# Mutations in an antibody Fv modelled against a Clostridium BRCT domain-containing protein

The target is a BRCT domain-containing protein from Clostridium: MTEVMIDRVDSRNFNYDEGRKTLENEVVVFTGRGFTVRWELAQFARNCRAKVESTVTSRTTLLIVGEKPGGKLIKAKKMGCKIISCDDFYNILMGKDEENDIKEIELSLDILNI

The starting Fv, with heavy (HC) and light (LC) chains each numbered sequentially, is: VH: QVQLQESGPGLVKPSETLSLTCTVSGGSISNPNYFWGWIRQPPGKGLEWIGSISSFGLTTYNPSLKSRVTISVDTSKNQFSLKMNSMTAADTAVYYCARIHVIDLDYDSDNFIVYLDYWGQGTLVTVSS VL: QSALTQPPSVSGAPGQRVAISCTGSSAYISDDTYIHWYQQLPRTAPKLLIYGATNRPSGVPDRFSGSQSGTSASLVITGLQPEDEADYFCQSVDPETQVHVFGTGTKVTVL

Structure prediction before any mutation:
């Protein structure tokens, strides 16, 4: 419903060195619609030295949640994975502080009892 | 109606760098639904994809050309560009720019397709002394 | 590298049906990939003809149709007309790498 409006020029200003401080060695799964197609999102995570997988498993350490997430969100919560929004992911790529991202996730997931 | 127009030199000397620009009109190069590509065709031969630049600036190149190709975008001019180093006679071809339409087939499965829905007219680049 | 093979030429009389195959290994044509088709009239740029194996964009006559099964795709022209004389190329895109590969091309001749 509400689309995140992101300046496309900003992707050339991503700070992967800062992003790696948060994302390096994470095993990431995406769910729901993010700020771009899944292939681009996955590649941004890999540029931060994360490993990207298509399903939530015991290896999964981080779920990145966009609009209209599915059953992957419920499974990730059950397994105790870290969960952030796709907007939080964008802010990490821009080199912003991760602590603010977690607060936004908790607010947006309240309807899923997560 | 979107239109794409290649511009650049028609003649390049061996070992020099080819530099081509594609100007996009009737649409924004920043539209997230599109990637942008370069394709070439040697005279009387088939089509060879050179590389693409995605919605957020990720580049992908033909593995056989990767070491000498750079694609970039200038959003302020609504243009994207090709640089190809170390040109030889084998690089003589018509060079096309194209818009790549991105269609998301399924939110939750990484399932999408891309295809080249608009092409420039092409520009012949000859590599000769 | 020529990963997608097409016959070099096909021909037919006006009104006839011609078919153009596009074949490759499972690395290039599979259930996870979609073949697209482009028409190139003499001395012109290619034009999108079929996308997603079967879909015609607006303005493409319904005498053009596409299909795909296994490691093979096909473009069919029914009611062949003189203006259909052109080169036809298939294409696949690796969903993981976004590497594009064109077929070897087929010249359609209208007799």
């Amino acid at each position: 419903m509400t689309e995140v409006m992101i300046d496309r020029v900003d992707s050339r200003n991503f700070n992967y060195d800062e992003g790696r401080k948060t994302l390096e060695n994470e095993v990431v799964v995406f769910t729901g619609r993010g700020f771009t197609v899944r292939w681009e999102l996955a590649q941004f995570a890999r540029n931060c030295r994360a490993k990207v997988e298509s399903t939530v498993t015991s290896r999964t350490t981080l779920l990145i949640v966009g609009e209209k997430p599915g059953g992957k969100l419920i499974k990730a919560k059950k397994m105790g994975c870290k969960i952030i929004s796709c907007d939080d992911f964008y802010n990490i790529l821009m080199g912003k502080d991760e602590e603010n991202d977690i607060k936004e996730i908790e607010l947006s997931l309240d309807i899923l009892n997560i | 109606q979107v239109q794409l127009q290649e511009s650049g030199p028609g003649l390049v000397k061996p070992s020099e760098t080819l530099s081509l620009t594609c100007t996009v009109s009737g649409g924004s190069i920043s539209n997230p639904n599109y990637f942008w590509g370069w394709i070439r065709q040697p005279p009387g031969k088939g089509l060879e994809w050179i590389g693409s630049i995605s919605s957020f600036g990720l580049t992908t190149y033909n593995p056989s050309l990767k070491s000498r190709v750079t694609i970039s975008v200038d959003t302020s001019k609504n243009q994207f560009s090709l640089k190809m180093n170390s040109m030889t006679a084998a690089d003589t071809a018509v060079y096309y720019c194209a818009r790549i339409h991105v269609i998301d087939l399924d939110y939750d499965s990484d399932n999408f397709i891309v295809y080249l829905d608009y092409w420039g007219q092409g520009t012949l680049v000859t590599v000769s002394s | 590298q020529s990963a997608l093979t097409q016959p070099p030429s096909v021909s037919g009389a006006p009104g006839q049906r011609v078919a153009i195959s596009c074949t490759g290994s499972s690395a290039y044509i599979s259930d996870d990939t979609y073949i697209h088709w482009y028409q190139q009239l003499p001395r012109t740029a290619p034009k999108l003809l079929i996308y997603g194996a079967t879909n015609r964009p607006s303005g493409v006559p319904d005498r053009f149709s596409g299909s795909q099964s296994g490691t093979s795709a096909s473009l069919v022209i029914t009611g062949l007309q003189p203006e259909d004389e052109a080169d036809y190329f298939c294409q696949s895109v690796d969903p993981e790498t976004q590497v594009h590969v064109f077929g070897t091309g087929t010249k359609v001749t209208v007799l």

All structures and outcomes here are computed, with each effect inferred by comparing predicted interfaces, and none is measured.

## HC P32Q, S54H and D104Y with LC Q98T

The first candidate combines HC P32Q, S54H and D104Y with LC Q98T, and it comes out far behind the starting design in the prediction. In the starting complex, HC Ser54 of CDR-H2 hydrogen bonds to target Glu40, HC Asp104 of CDR-H3 forms a salt bridge with target Arg33, and LC Gln98 of CDR-L3 rests against target Trp39. HC Pro32 in CDR-H1 makes no consistent contact.

Tyrosine cannot supply the charge for that salt bridge, and threonine has less reach than glutamine. Either could matter, but the candidate cannot be placed reliably on the target and no single mutation can be blamed. The starting design remains the current lead.

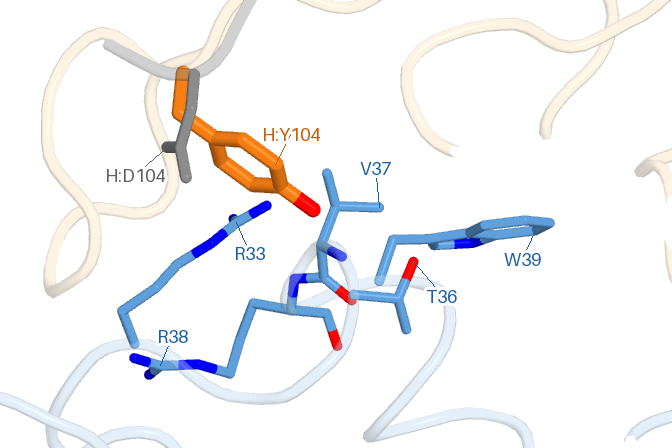
HC D104Y is overlaid on the earlier pose near target Arg33, Val37 and Arg38, with the old side chain in gray, the new one in orange and target residues in blue. These views use one predicted model apiece and draw its polar contacts as dashes; the discussion ignores those that don't recur across predictions.

## HC S55Q and F56L

Together, HC S55Q and F56L are expected to hurt severely. Both lie in CDR-H2. HC Ser55 only grazes target Thr36 and Glu40, whereas HC Phe56 lies against target Phe35, Thr36, Glu40 and Phe44 and uses its backbone to hydrogen bond to target Ser11 and Glu40.

Leucine keeps the hydrophobic character but gives up the flat ring, while glutamine lengthens the neighbouring side chain. With no dependable pose for the pair, their effects cannot be separated, and neither is kept.

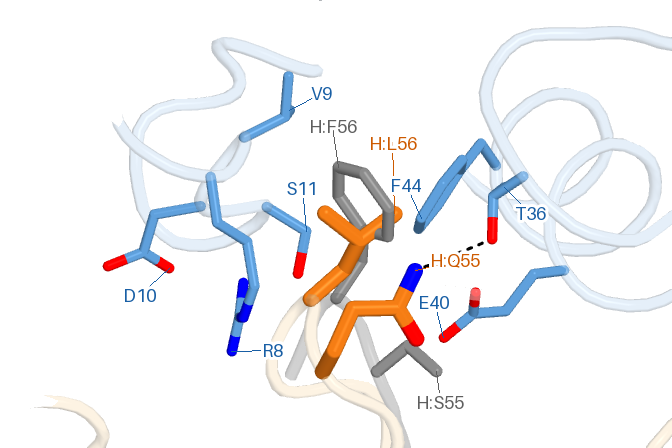
HC S55Q and F56L are shown with target Ser11, Thr36, Glu40 and Phe44.

## HC S55Q

On its own, HC S55Q also falls far behind the current lead in the prediction. It is therefore enough to produce a large loss in this background, which leaves the effect of HC F56L open.

The serine's faint contact with target Thr36 and Glu40 does not explain so large a change, and the glutamine variant has no well-defined pose to inspect. The loop as it stands may accommodate the longer side chain poorly. The mutation is set aside.

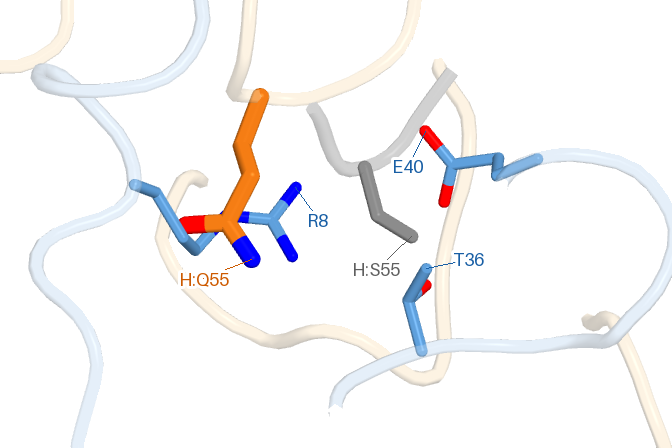
HC S55Q is superimposed on the earlier pose beside target Arg8, Thr36 and Glu40.

## HC S54I and L58R

The candidate carrying HC S54I and L58R comes out behind in the prediction. Isoleucine cannot reproduce the hydrogen bond from HC Ser54 to target Glu40. HC Leu58, also in CDR-H2, lies across target Trp39, Glu40, Gln43 and Phe44, a helical face whose aromatic rings suit a compact nonpolar partner.

The pair thus puts a hydrocarbon where a polar group was used and a charge where a hydrocarbon was used. Either mismatch might account for the loss, although the model settles on no pose that could show which. The current lead is unchanged.

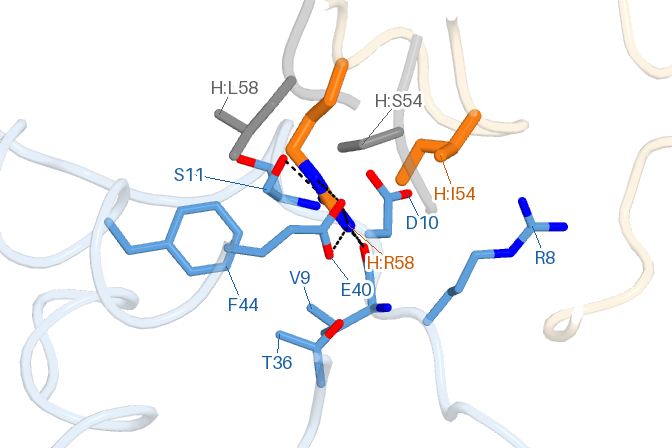
HC S54I and L58R appear with target Thr36, Glu40 and Phe44.

## HC F112K

HC F112K is predicted to hurt. The original phenylalanine, in CDR-H3, packs against target Trp39, while the lysine variant yields no trustworthy complex.

Lysine both removes the ring and introduces a positive charge. That charge may be unwelcome in a loop that also engages target Arg33 and Arg38, so the result need not mean that an aromatic residue is required. HC Phe112 stays for the next candidate.

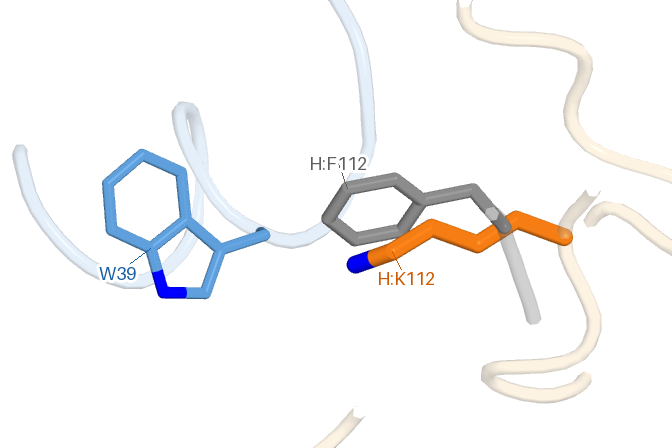
HC F112K is drawn next to target Trp39.

## HC I29E and S54R

With HC I29E and S54R, the prediction is about level with the current lead. HC Ile29 in CDR-H1 has no regular contact, but the glutamate packs against target Ile6. HC Arg54 replaces the serine's hydrogen bond to target Glu40 with salt bridges to target Asp7 and Glu40, and it also hydrogen bonds to target Thr36.

The binder shifts on the target as well. HC Val24 meets target Val4 and Met5, and HC Trp36 meets target Met5, while HC Phe56 loses its packing against target Phe35, Thr36 and Glu40. Arginine complements the acidic residues, but the gains and losses appear to cancel. Neither mutation is carried forward.

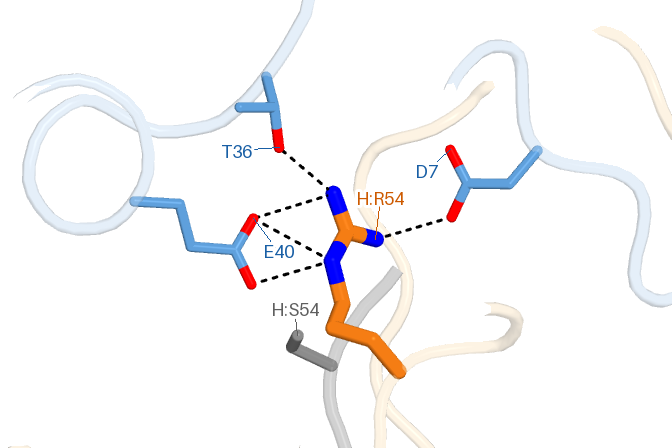
HC S54R is shown with target Asp7, Thr36 and Glu40, with the old binder laid onto the new pose.

## HC N31F, S54R and L58N with LC P95S

Combining HC N31F, S54R and L58N with LC P95S puts the candidate behind in the prediction, with no reliable pose. HC Asn31 in CDR-H1 has no steady partner in the current lead, and LC Pro95 in CDR-L3 only brushes target Trp39.

Since HC S54R was tolerated alongside I29E, suspicion falls more readily on L58N, which offers a polar amide to the rings of target Trp39 and Phe44. This remains an inference, because losing the proline could also loosen CDR-L3. All four mutations are dropped.

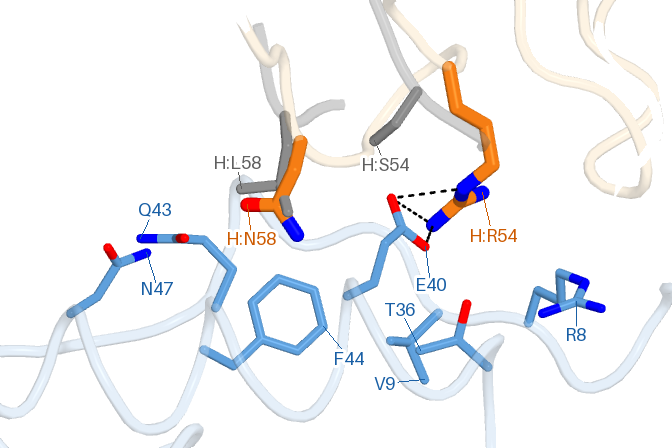
HC S54R and L58N are displayed among target Thr36, Glu40, Gln43 and Phe44.

## HC F35L

A large loss is expected from HC F35L alone. HC Phe35 in CDR-H1 packs against target Trp39, and with leucine in its place the model no longer finds a convincing complex.

Both side chains are hydrophobic, so hydrophobicity alone seems insufficient here. The broad, rigid ring may fit the tryptophan better or help support the surrounding loops. The current lead keeps its phenylalanine.

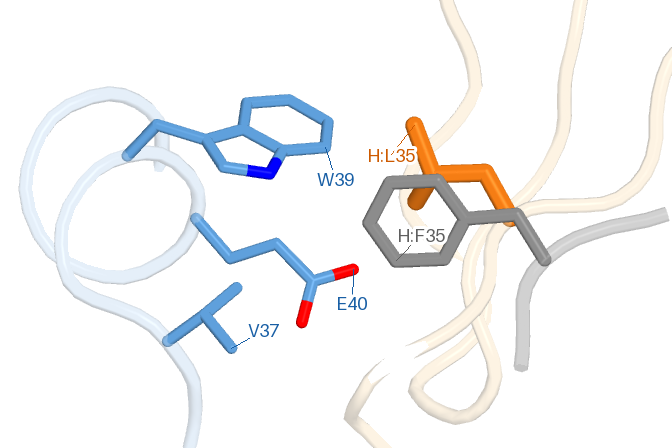
HC F35L is seen against target Val37, Trp39 and Glu40.

## HC D104E and D108V

HC D104E with D108V leaves the candidate far behind in the prediction. In the current lead, HC Asp104 pairs with target Arg33. HC Asp108, further along CDR-H3, hydrogen bonds to the backbone of target Gly32, and its own backbone bonds to target Lys72.

Glutamate preserves the charge but moves it outward, while valine removes both the charge and the side chain's capacity for hydrogen bonding. The valine is the more drastic change, though the uncertain pose and the paired mutations prevent a firm assignment. Both aspartates are retained.

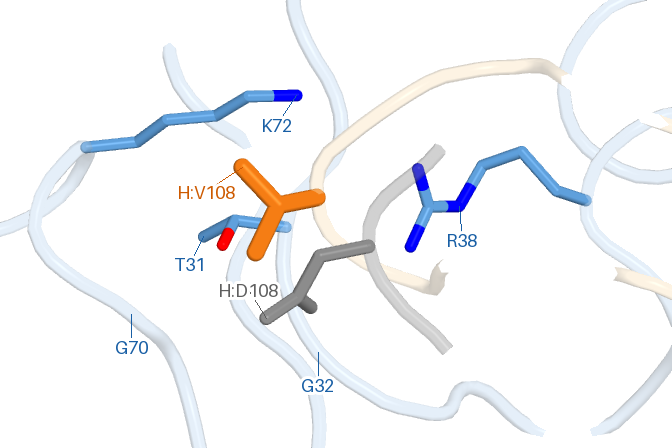
HC D108V is shown near target Thr31, Gly32, Arg38, Gly70 and Lys72.

## HC F112Q with LC E96T

The pairing of HC F112Q with LC E96T comes out far ahead in the prediction and becomes the current lead. HC Gln112 makes only glancing contact with target Trp39, where the phenylalanine packed against it. In CDR-L3, LC Thr96 keeps the backbone hydrogen bond to target Trp39 that the glutamate made.

The new contacts arise elsewhere in CDR-H3: HC Asp104 packs against target Arg38, and HC Tyr107 gains a main-chain hydrogen bond with the backbone of target Gly32. The loop may sit more closely once the ring is gone, or removing the LC charge may help, so the credit belongs to the pair. The ring at HC 112 is dispensable here, which fits the idea that lysine's charge caused the earlier loss.

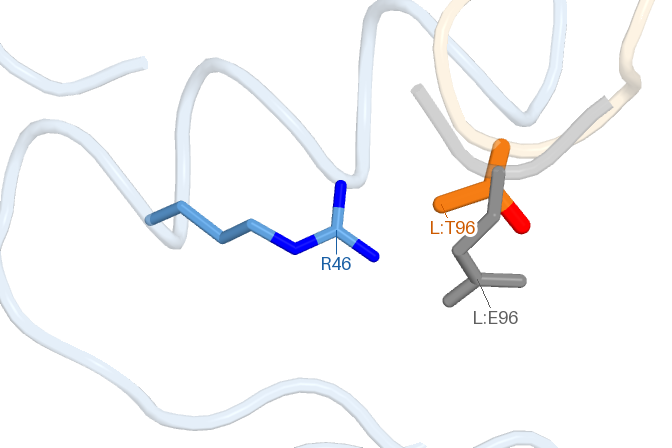
LC E96T is drawn with target Arg46.

## LC Q98M

LC Q98M is expected to help, and it joins the current lead. Both side chains pack against target Trp39, and HC Phe35 now also touches target Glu40.

Methionine has roughly the reach of glutamine but replaces the amide with a nonpolar, polarizable thioether. This plausibly makes a better partner for an indole ring, with less cost in shedding water. As a single mutation, it can be credited with the gain.

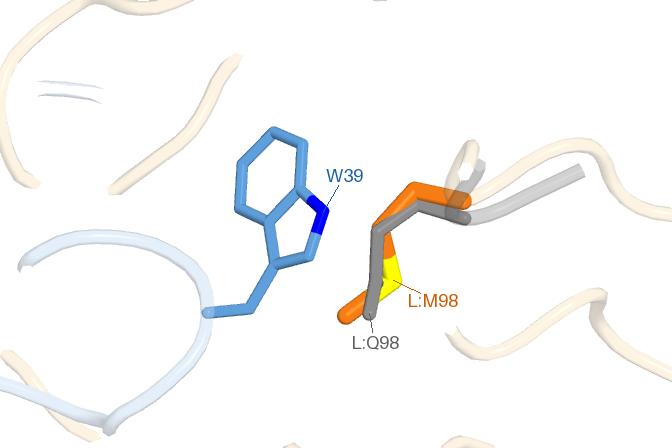
LC Q98M is pictured beside target Trp39.

## HC F56L

Tested alone in the current lead, HC F56L makes little difference to the prediction. By this stage the phenylalanine also packs against target Val9, Ser11 and Phe14. Leucine preserves the packing on target Val9, Phe35, Thr36, Glu40 and Phe44, along with hydrogen bonds from its backbone to target Ser11 and Glu40.

It gives up packing on target Ser11 and Phe14 and a bond to the Ser11 main chain, while HC Pro32 loses touch with target Thr36. A smaller hydrophobic residue apparently covers the essential part of this site. With no advantage, the mutation is not adopted.

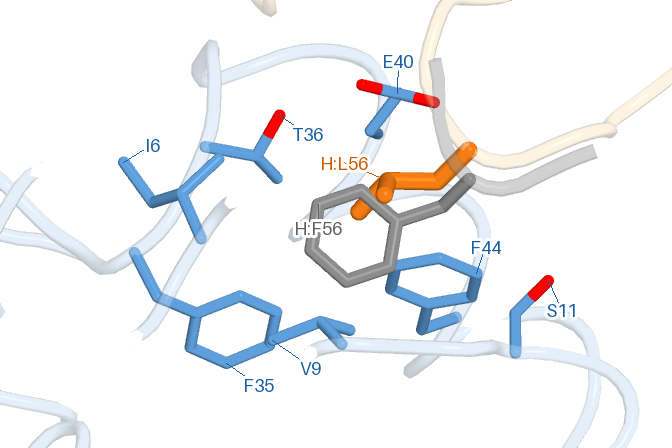
HC F56L is surrounded by target Val9, Ser11, Phe35, Thr36, Glu40 and Phe44.

## HC S55G

HC S55G is predicted neither to help nor to hurt appreciably. In the current lead the serine hydrogen bonds to target Glu40, whereas glycine has no lasting contact. HC Ser54 also stops packing against that glutamate, and HC Leu58's neighbour Phe56 loses its backbone bond to it.

These losses do not explain the level outcome, though they suggest that individual bonds to target Glu40 are expendable. The serine stays in the current lead.

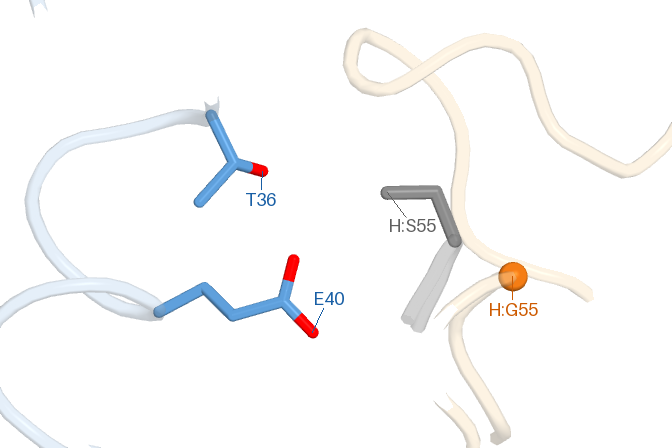
HC S55G is shown alongside target Thr36 and Glu40.

## HC F35M, V102K, Y107R and D108N

The set HC F35M, V102K, Y107R and D108N is expected to hurt badly. In the current lead, HC Phe35 covers target Val37, Trp39 and Glu40, and HC Val102 in CDR-H3 also meets target Val37. HC Tyr107 lies against target Gly32 and Arg33, with backbone bonds to target Gly32 and Arg38. HC Asp108 hydrogen bonds to target Thr31 and sits against target Gly70 and Lys72.

The mutations make CDR-H3 considerably more positive opposite a basic surface, and they again remove the ring at HC 35. Repulsion and poorer packing are both plausible, but no credible pose emerges to distinguish them. None of the four is kept.

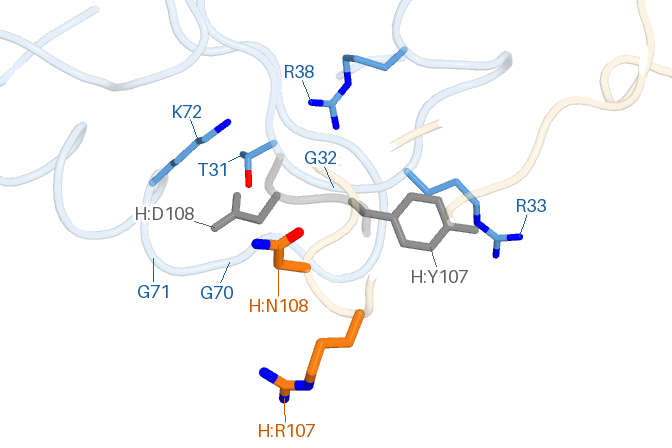
HC Y107R and D108N are laid onto the earlier pose near target Thr31, Gly32, Arg33, Arg38 and Lys72.

## HC P32G, S55Q, F56L and G57R

HC P32G, S55Q, F56L and G57R together come out ahead in the prediction and give a new current lead. HC Gly32 gives up the proline's contact with target Thr36. HC Gln55 keeps a hydrogen bond to target Glu40, adds one to target Thr36 and packs against target Ile6. HC Leu56 also reaches target Ile6 and retains target Val9, Thr36, Glu40 and Phe44, but no longer packs on target Ser11, Phe14 or Phe35.

HC Arg57 replaces a glycine that only skimmed target Ser11 and Glu40. It packs against target Arg12, although the proximity of like charges is a possible cost.

HC S55Q and F56L were strongly unfavorable as a pair in the starting design. Glycine at HC 32 may make room near target Thr36, or the mutations already adopted may steady the complex. No variant separates these explanations.

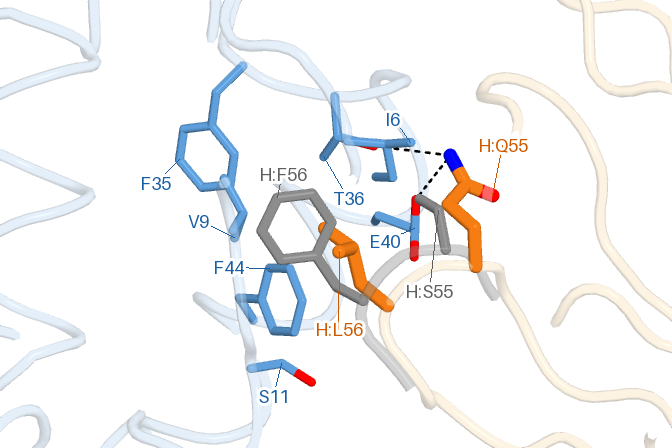
HC S55Q and F56L are shown with target Ile6, Val9, Thr36, Glu40 and Phe44.

## The resulting design

The best design overall carries HC P32G, S55Q, F56L, G57R and F112Q with LC E96T and Q98M. It comes out far ahead of the start in the prediction, and its interface is modelled with confidence.

Its sequence is: VH: QVQLQESGPGLVKPSETLSLTCTVSGGSISNGNYFWGWIRQPPGKGLEWIGSISQLRLTTYNPSLKSRVTISVDTSKNQFSLKMNSMTAADTAVYYCARIHVIDLDYDSDNQIVYLDYWGQGTLVTVSS VL: QSALTQPPSVSGAPGQRVAISCTGSSAYISDDTYIHWYQQLPRTAPKLLIYGATNRPSGVPDRFSGSQSGTSASLVITGLQPEDEADYFCQSVDPTTMVHVFGTGTKVTVL

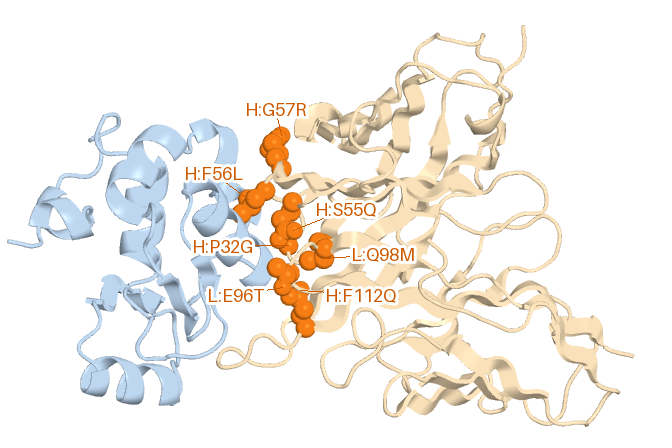
The whole final complex is shown with the target in pale blue, the binder in pale orange and the side chains that differ from the start as orange spheres.

## What the predictions favor against this target

Around target Trp39, the predictions favor nonpolar partners: a phenylalanine at HC 35 and a methionine at LC 98. Candidates that replace HC Leu58, which spans target Trp39 to Phe44, with a charged or polar residue fall behind, though always with other mutations present. The best design has neutral, polar residues at HC 112 and LC 96, the latter bonding through its backbone.

Near target Thr36 and Glu40, the favored CDR-H2 offers hydrogen-bonding side chains at HC 54 and 55 beside a hydrophobic residue at HC 56, where either phenylalanine or leucine can serve. Glutamine at HC 55 depends on its context and should not be transferred alone.

Opposite the basic surface of target Arg33, Arg38 and Lys72, the predictions favor keeping CDR-H3 acidic. In the final model, HC Asp104 bonds to the backbone of target Arg38, HC Asp110 forms a salt bridge with its side chain, and HC Asp108 bonds to target Thr31, Gly71 and Lys72. HC Val102 and Tyr107 supply the packing on target Val37 and on target Gly32 and Arg33, respectively. The changes to avoid, on this computed evidence, are adding positive charge to CDR-H3, disturbing its aspartates and removing the ring at HC 35.